Side-chain swaps in a minibinder against an archaeal peroxiredoxin

The target is a peroxiredoxin from Archaea.

Target sequence: MQGGARREEGDDKAQRGEEGKEEGQEVHIVLVSKEASRAYPAFVLALGSVAMGAKCKVYCTMDALEIVKKGGASKITLAGAPSLEKYLKDAIAAGVKVTACGPSKEMLIQMGIRKDTLEEGVEFEDVIGFLNEALPAAKKGGMIVFL

Starting binder sequence: MKKLIKKLMKMSNENLFEFMAGTALKMAESKSPRDINIYFDILDATSGVLRYNKREAKRRHHQ

In silico complex, binder last:
């Protein structure tokens, strides 16, 4: 079960990028909630995006910051499913970029969110940095999803 | 679930992705734990078909 989500990019989809037809080469997911009904689809969609060969980011903000604290995803469960932690770790292992936002570094510190308290593989990203990447990608046919 | 998987297997990867995204939104809108689990099962199955299709395309030397 572990490690099956990681894929090499660069299978023969170069012709898929021949532009103008289908441009969903990048998927950006904004996750604002820690409810299982929103967090699970965020990471399953991210894993599906990578399986299609897309570049994928899950940008966590608001309540979803609790998901990316160490141990936070393990507290989020859905009856009959593995914990959210499995999906988070599988997504990171598969190459999904998972980032954490906050209004400022000072406020993140007050909220107890420091780099050493984030799950391994999660980086900080402010909203401007996120938009500078997501908006150009969307102009080229990429997807931006809010959950 | 067998019937759903058969239908998913016939879909293009683009249509599967759109269906997956729509299912994700349905799950996010759901208030009932039962509906949430149903949509999750559909979502998870759809993601699995995408992975299977990628494996099969490599094996078949997809044209």
């Amino acid at each position: 079960m572990q490690g099956g989500a990681r894929r090499e990019e660069g299978d023969d989809k170069a012709q898929r990028g021949e532009e103008g037809k289908e441009e969903g080469q990048e998927v950006h997911i904004v996750l604002v909630s820690k409810e299982a009904s929103r967090a699970y689809p965020a990471f399953v969609l991210a894993l599906g995006s990578v399986a299609m060969g897309a570049k994928c980011k899950v940008y966590c903000t608001m309540d979803a910051l609790e998901i990316v604290k160490k141990g936070g995803a393990s507290k989020i469960t859905l009856a009959g499913a593995p914990s959210l932690e499995k999906y988070l770790k599988d997504a990171i292992a598969a190459g999904v970029k998972v980032t954490a936002c906050g209004p400022s570094k000072e406020m993140l510190i007050q909220m107890g969110i420091r780099k050493d308290t984030l799950e391994e593989g999660v980086e900080f990203e402010d909203v401007i940095g996120f938009l500078n990447e997501a908006l150009p990608a969307a102009k080229k046919g990429g997807m931006i999803v809010f959950l | 679930m067998k019937k759903l998987i058969k239908k998913l297997m016939k879909m293009s990867n683009e249509n599967l992705f759109e269906f997956m995204a729509g299912t994700a939104l349905k799950m996010a809108e759901s208030k009932s734990p039962r509906d949430i689990n149903i949509y999750f099962d559909i979502l998870d199955a759809t993601s699995g078909v995408l992975r299977y299709n990628k494996r099969e395309a490599k094996r078949r030397h997809h044209q």

All structures and outcomes here are computed rather than measured, with each effect drawn from a comparison of predicted interfaces.

1. Does threonine in place of the binder's Ser47 undermine what the starting design already does well? Result: No, it is predicted to keep pace. Ser47, on helix 3, only grazes the target's Val44, Leu47 and Gly48. Threonine adds a methyl group and settles against target Val44 and Leu47, but the binder's Ala24 loses contact with target Pro41. The gain and loss may cancel, and the starting design remains the current lead.

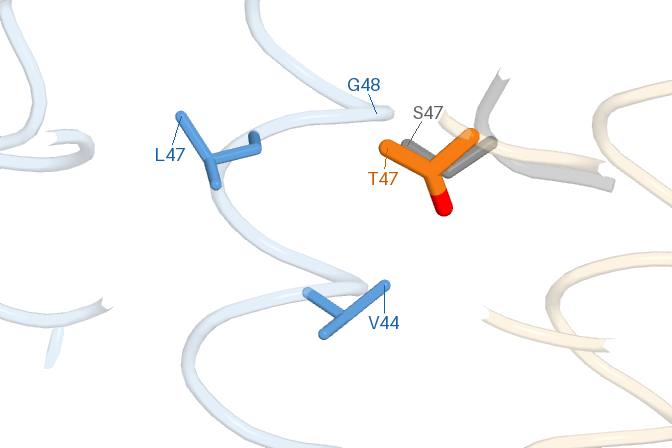
Threonine in place of Ser47 beside target Val44, Leu47 and Gly48, with the old side chain gray, the new one orange and target residues blue. Only one of the repeated predictions is pictured each time, with dashes for its possible hydrogen bonds; the text follows the consensus of the predictions, so the two can differ.

2. Does the mutant with leucine in place of the binder's Phe17 lose or gain affinity relative to the current lead? Result: It gains a great deal of predicted affinity. Phe17, on helix 2, lies against the target's Leu45, Ser49, Met52 and Met143. Leucine keeps all but Leu45, while the binder's Ala21 now meets target Leu45 and Met143. A smaller hydrophobic side chain probably lets the helix sit more snugly on this largely nonpolar patch. The swap is carried forward.

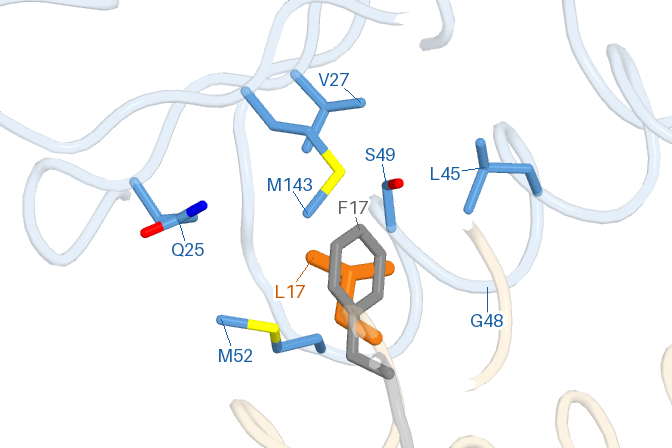
Leucine in place of Phe17, with target residues including Leu45, Ser49, Met52 and Met143.

3. Is the mutant with methionine in place of the binder's Ile36 and proline in place of its Asp44 better, worse or the same as the current lead? Result: Far worse, by prediction. In the lead, Ile36 rests on target Ser37 and Asp44 skims target Val44 and Tyr87. The mutant cannot be placed reliably on the target, so its contacts are unknown. Proline may disrupt helix 3, but neither swap is tested alone, and both are dropped.

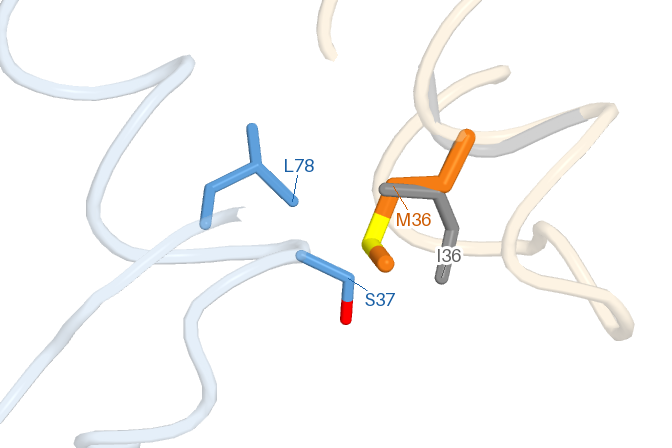
Methionine in place of Ile36, with target Ser37 and Leu78.

4. Do glutamine in place of the binder's Glu14 and asparagine in place of its Glu18 affect binding? Result: They seem to, as modelled binding improves. Glu14 has no stable partner in the current lead, whereas Gln14 hydrogen-bonds to target Gln25. A turn along helix 2, Asn18 only brushes target Met143, which Glu18 leaned on. The new bond, the removal of negative charge or both may help, and the swaps are carried forward together.

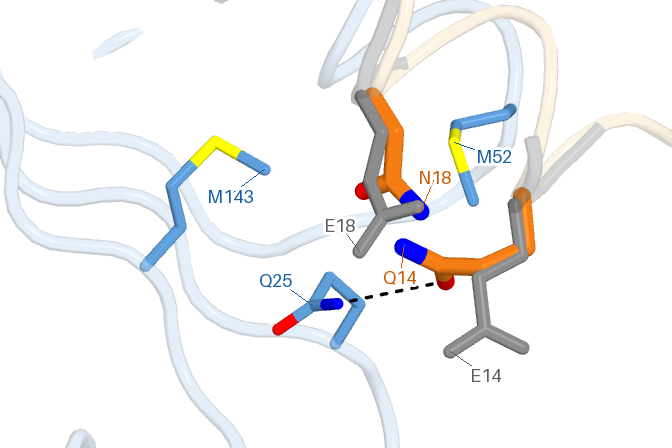
Glutamine in place of Glu14 and asparagine in place of Glu18, with target Gln25, Met52 and Met143.

5. With glutamate in place of the binder's Leu50, is binding predicted to drop? Result: Yes, it is predicted to drop sharply. Leu50, on helix 3, covers target Gly48, while glutamate lies against target Ala51. The binder's Leu16 picks up target Met52, but its Ala21 and Ala24 lose target Leu45 and Leu147, respectively. A charge on this nonpolar surface is probably costly and may unsettle helix 2. Leucine stays.

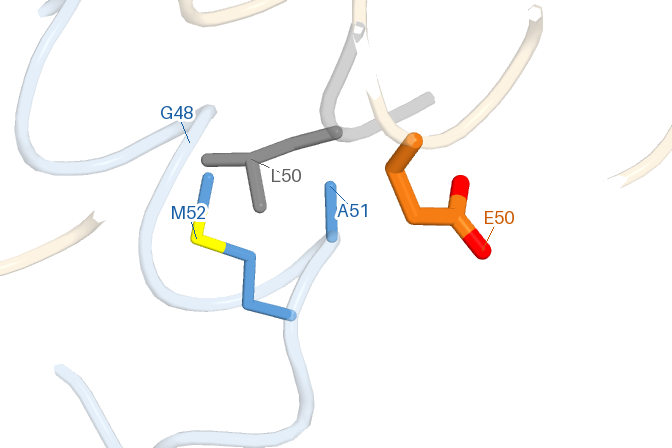
Glutamate in place of Leu50, with target Gly48, Ala51 and Met52.

6. Does serine in place of the binder's Gln14 undermine what the current lead does well? Result: Yes, it undermines predicted binding. The hydrogen bond to target Gln25 disappears, and serine finds no lasting partner. It is polar but presumably too short to span the gap, which suggests that glutamine contributes in its own right. Gln14 is retained.

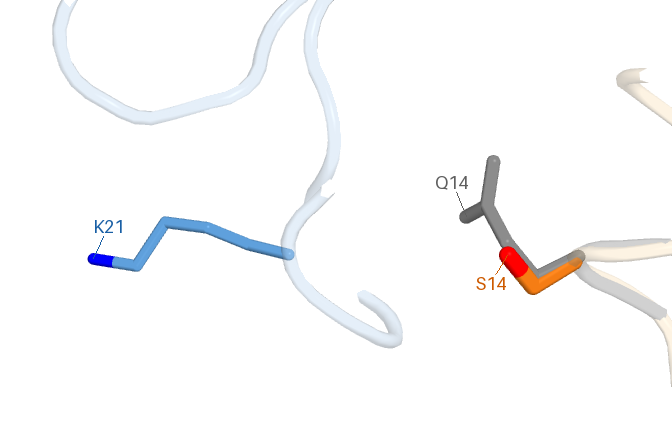
Serine in place of Gln14, with target Lys21 and the old binder laid onto the new pose.

7. Does the mutant with leucine in place of the binder's Ser47 lose or gain affinity? Result: It is predicted to gain affinity. Serine makes only glancing contact with target Val44 and Gly48, while leucine nestles against target Val44 and Leu47. Threonine reaches the same residues in the starting design without benefit, so leucine's larger, wholly nonpolar side chain may cover them more effectively. This mutant becomes the current lead.

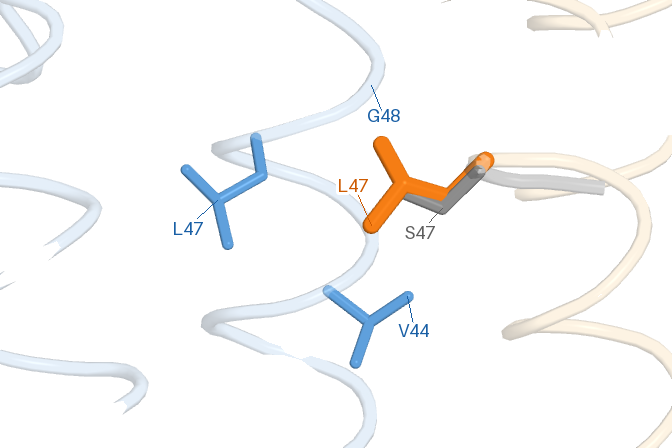
Leucine in place of Ser47, with target Val44, Leu47 and Gly48.

8. Is the mutant with asparagine in place of the binder's Leu25 and glutamine in place of its Asn37 better, worse or the same? Result: About the same, as computed. On helix 2, Leu25's packing against target Val145 gives way to light contact with the target's Val145, Phe146 and Leu147. On helix 3, Gln37 skims target Leu78 and Ala79 just as Asn37 does. Both positions appear tolerant, although opposing effects could be hidden. Neither swap is kept.

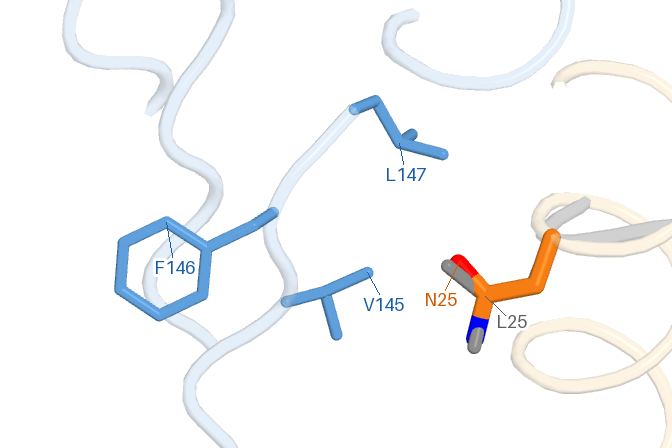
Asparagine in place of Leu25, with target Val145, Phe146 and Leu147 and the old binder laid onto the new pose.

9. Does proline in place of the binder's Leu50 affect binding? Result: It seems to, as predicted binding weakens. Contact moves from target Gly48 to Ala51 and Met52. The binder's Leu16 and Leu17 gain target Met52 and Val27, respectively, but its Lys54 comes off target Ala51. Proline lacks the backbone hydrogen a helix relies on and may distort this part of helix 3. The lead is unchanged.

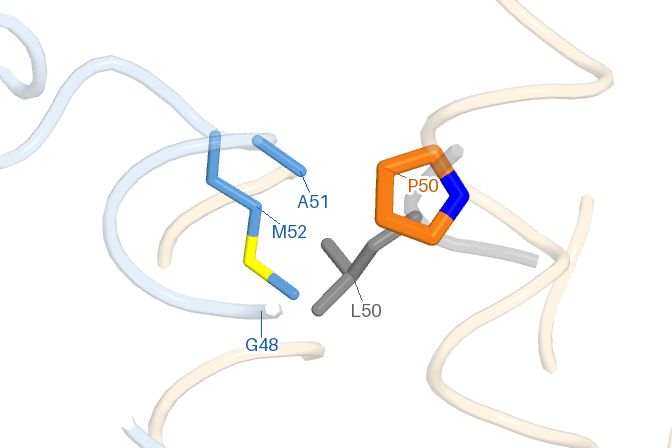
Proline in place of Leu50, with target Gly48, Ala51 and Met52.

10. With tyrosine in place of the binder's Ser12, is binding expected to drop? Result: Yes, it is expected to drop steeply. Neither side chain at this loop position holds on to the target. Elsewhere, the binder's Asp44 gains a hydrogen bond to target Tyr87, and its Leu25 loses target Val145. These shifts do not readily explain so large a loss, though the bulky ring might disturb the loop before helix 2. Serine stays.

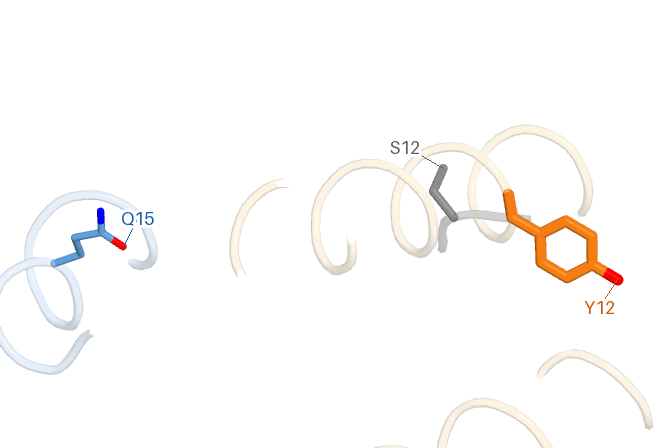
Tyrosine in place of Ser12, with target Gln15.

11. Do isoleucine in place of the binder's Ala24 and arginine in place of its Lys54 undermine the current lead? Result: Yes, severely, according to the prediction. Ala24 touches target Pro41, and isoleucine also reaches target Leu45 and Leu147. Arg54 keeps lysine's contact with target Ala51 and adds a hydrogen bond to the backbone of target Val50. However, the binder's Leu17, Met20 and Ala21 lose target Ser49, Gly48 and Leu45, respectively. Isoleucine may prop helix 2 away from the surface, but the two effects cannot be separated. Both swaps are dropped.

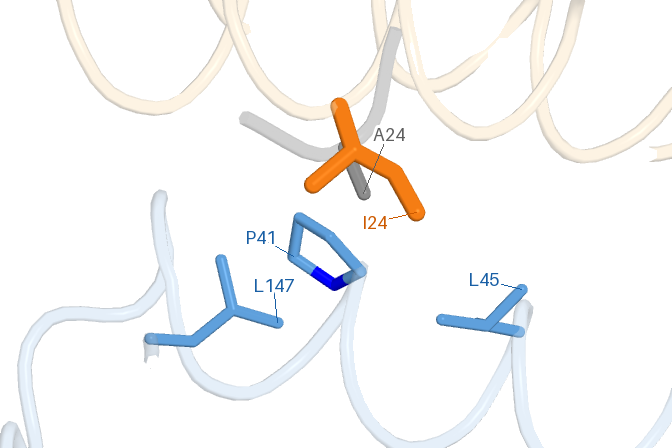
Isoleucine in place of Ala24, with target Pro41, Leu45 and Leu147.

12. Does the mutant with methionine in place of the binder's Ala57 lose or gain affinity? Result: Neither gain nor loss is predicted. This position, late in helix 3, makes no consistent target contact with either residue, so the added hydrophobic surface seems to have nothing to cover. Alanine stays.

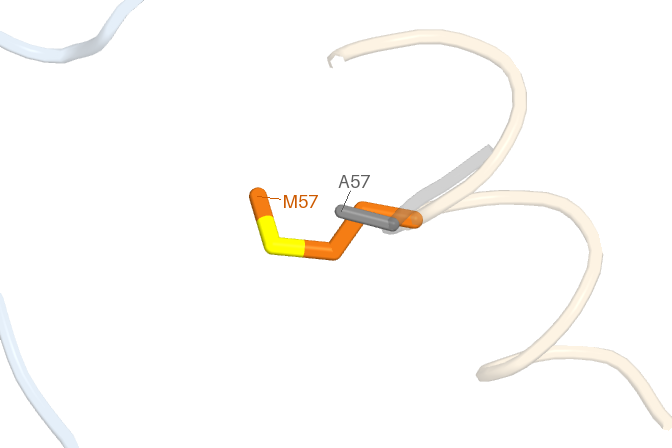
Methionine in place of Ala57, with no target residue near enough to be drawn.

13. Is the mutant with valine in place of the binder's Leu50 better, worse or the same? Result: Much the same in predicted binding. Valine trades target Gly48 for Ala51 and Met52, while the binder's Leu16 gains target Met52 and its Leu17 gains target Val27. Proline makes these same new contacts yet fares worse, so valine probably benefits from preserving the helix and Lys54's contact with target Ala51. The lead keeps leucine.

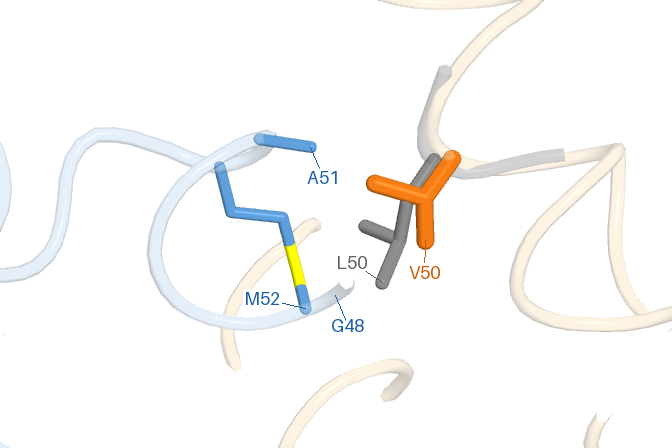
Valine in place of Leu50, with target Gly48, Ala51 and Met52.

14. Does threonine in place of the binder's Ser12 affect binding? Result: It doesn't appear to in the prediction. Like serine, threonine forms no lasting contact with the target. Set beside tyrosine, this suggests that the loop accepts a small polar residue more easily than a large ring. The swap is not kept.

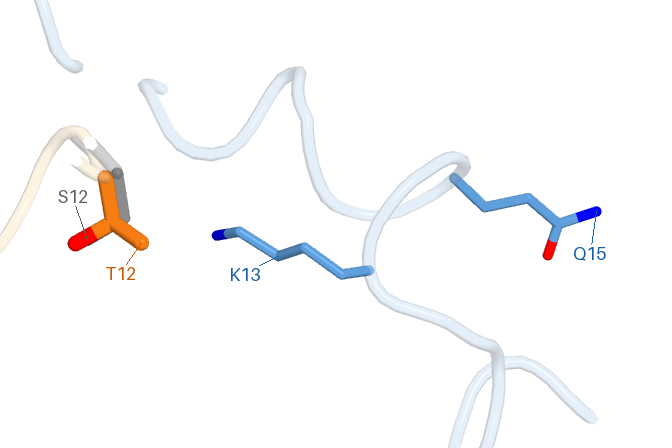
Threonine in place of Ser12, with target Lys13 and Gln15.

15. With lysine in place of both Ala57 and His61 in the binder, is binding predicted to drop? Result: No, it is predicted to stay level. Neither original residue engages the target, nor does Lys57, but Lys61 forms a salt bridge with target Glu19. Such a pair at the fringe of an interface may add little because water competes for both charges. The lead is unchanged.

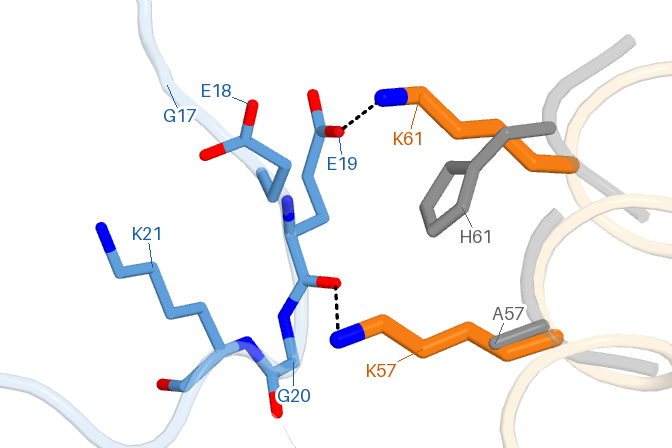
Lysine in place of His61 and Ala57, with target residues including Glu18, Glu19 and Lys21 and the old binder laid onto the new pose.

16. Does serine in place of the binder's Leu17 undermine what the current lead does well? Result: Yes, it greatly undermines modelled binding. Leucine spans target Ser49, Met52 and Met143, whereas serine retains only Met52. The binder's Leu25 also loses target Val145, and a new backbone hydrogen bond from its Ala28 to target Arg38 does not compensate. Serine seems too small and polar for a site where phenylalanine seems too bulky. Leucine stays.

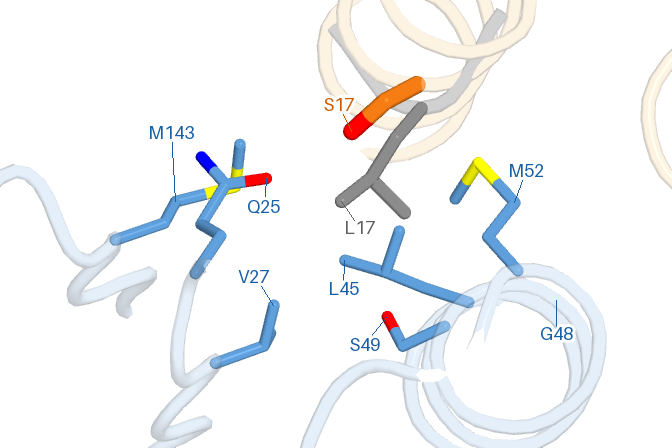
Serine in place of Leu17, with target residues including Ser49, Met52 and Met143.

17. Does the mutant with glutamine in place of the binder's Lys54 lose or gain affinity? Result: Computed affinity is about unchanged. Both side chains reach from helix 3 to lie on target Ala51, and glutamine adds a hydrogen bond to that residue's backbone. The bond may merely replace one with water. Lysine is retained.

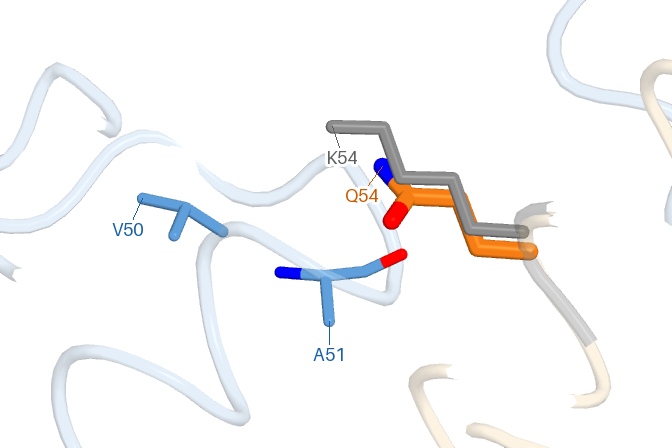
Glutamine in place of Lys54, with target Val50 and Ala51.

18. Is the mutant with arginine in place of the binder's His61 better, worse or the same? Result: About the same, by prediction. Neither residue, near the end of helix 3, finds a steady target partner, despite the target's nearby Glu18 and Glu19. The swap is not carried forward.

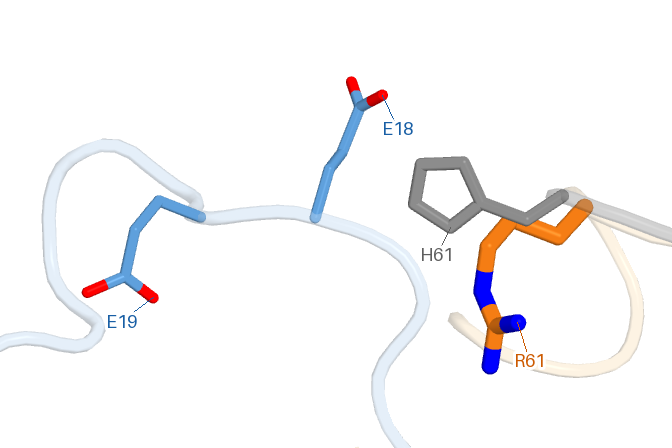
Arginine in place of His61, with target Glu18 and Glu19.

The best design overall is mutant 7, which is predicted to bind far better than the starting design. It carries glutamine in place of Glu14, leucine in place of Phe17, asparagine in place of Glu18 and leucine in place of Ser47.

Final binder sequence: MKKLIKKLMKMSNQNLLNFMAGTALKMAESKSPRDINIYFDILDATLGVLRYNKREAKRRHHQ

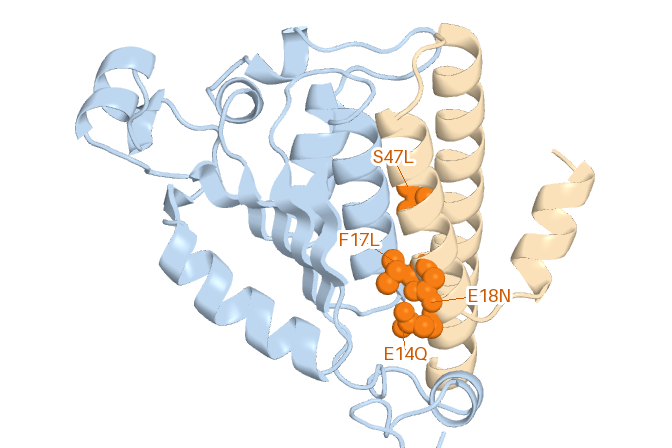
The whole final complex, with the target pale blue, the binder pale orange and the side chains that differ from the start as orange spheres.

What does this target want from a binder? The predictions favor closely fitted hydrophobic side chains along binder helices 2 and 3, covering the target helix from Tyr40 to Met52 and the strand around Met143. Leucine is the best residue tried at binder position 17, against target Ser49, Met52 and Met143, and at position 47, against target Val44 and Leu47. Position 50 takes leucine or valine. At the edge, position 14 favors glutamine, which is long enough to hydrogen-bond to target Gln25. The separate value of the binder's Asn18 is unknown.

The modelled interface also rests on binder residues never swapped on their own. Met20 and Ala21 meet target Leu45, while Ala24, Met27 and Leu43 surround target Pro41. Ile36 touches target Ser37, and Ala28 bonds to that serine backbone to backbone. Phe40 sits among the target's Tyr40, Leu78, Ala81 and Tyr87.

In the binder, the predictions disfavor phenylalanine or serine at 17, glutamate or proline at 50, serine at 14 and tyrosine at 12. They also disfavor Met36 paired with Pro44, and Ile24 paired with Arg54. Extra polar bonds from positions 54 and 61 bring no predicted gain in these mutants, so the fit of the hydrophobic center appears to matter more than added contacts at the far end of helix 3.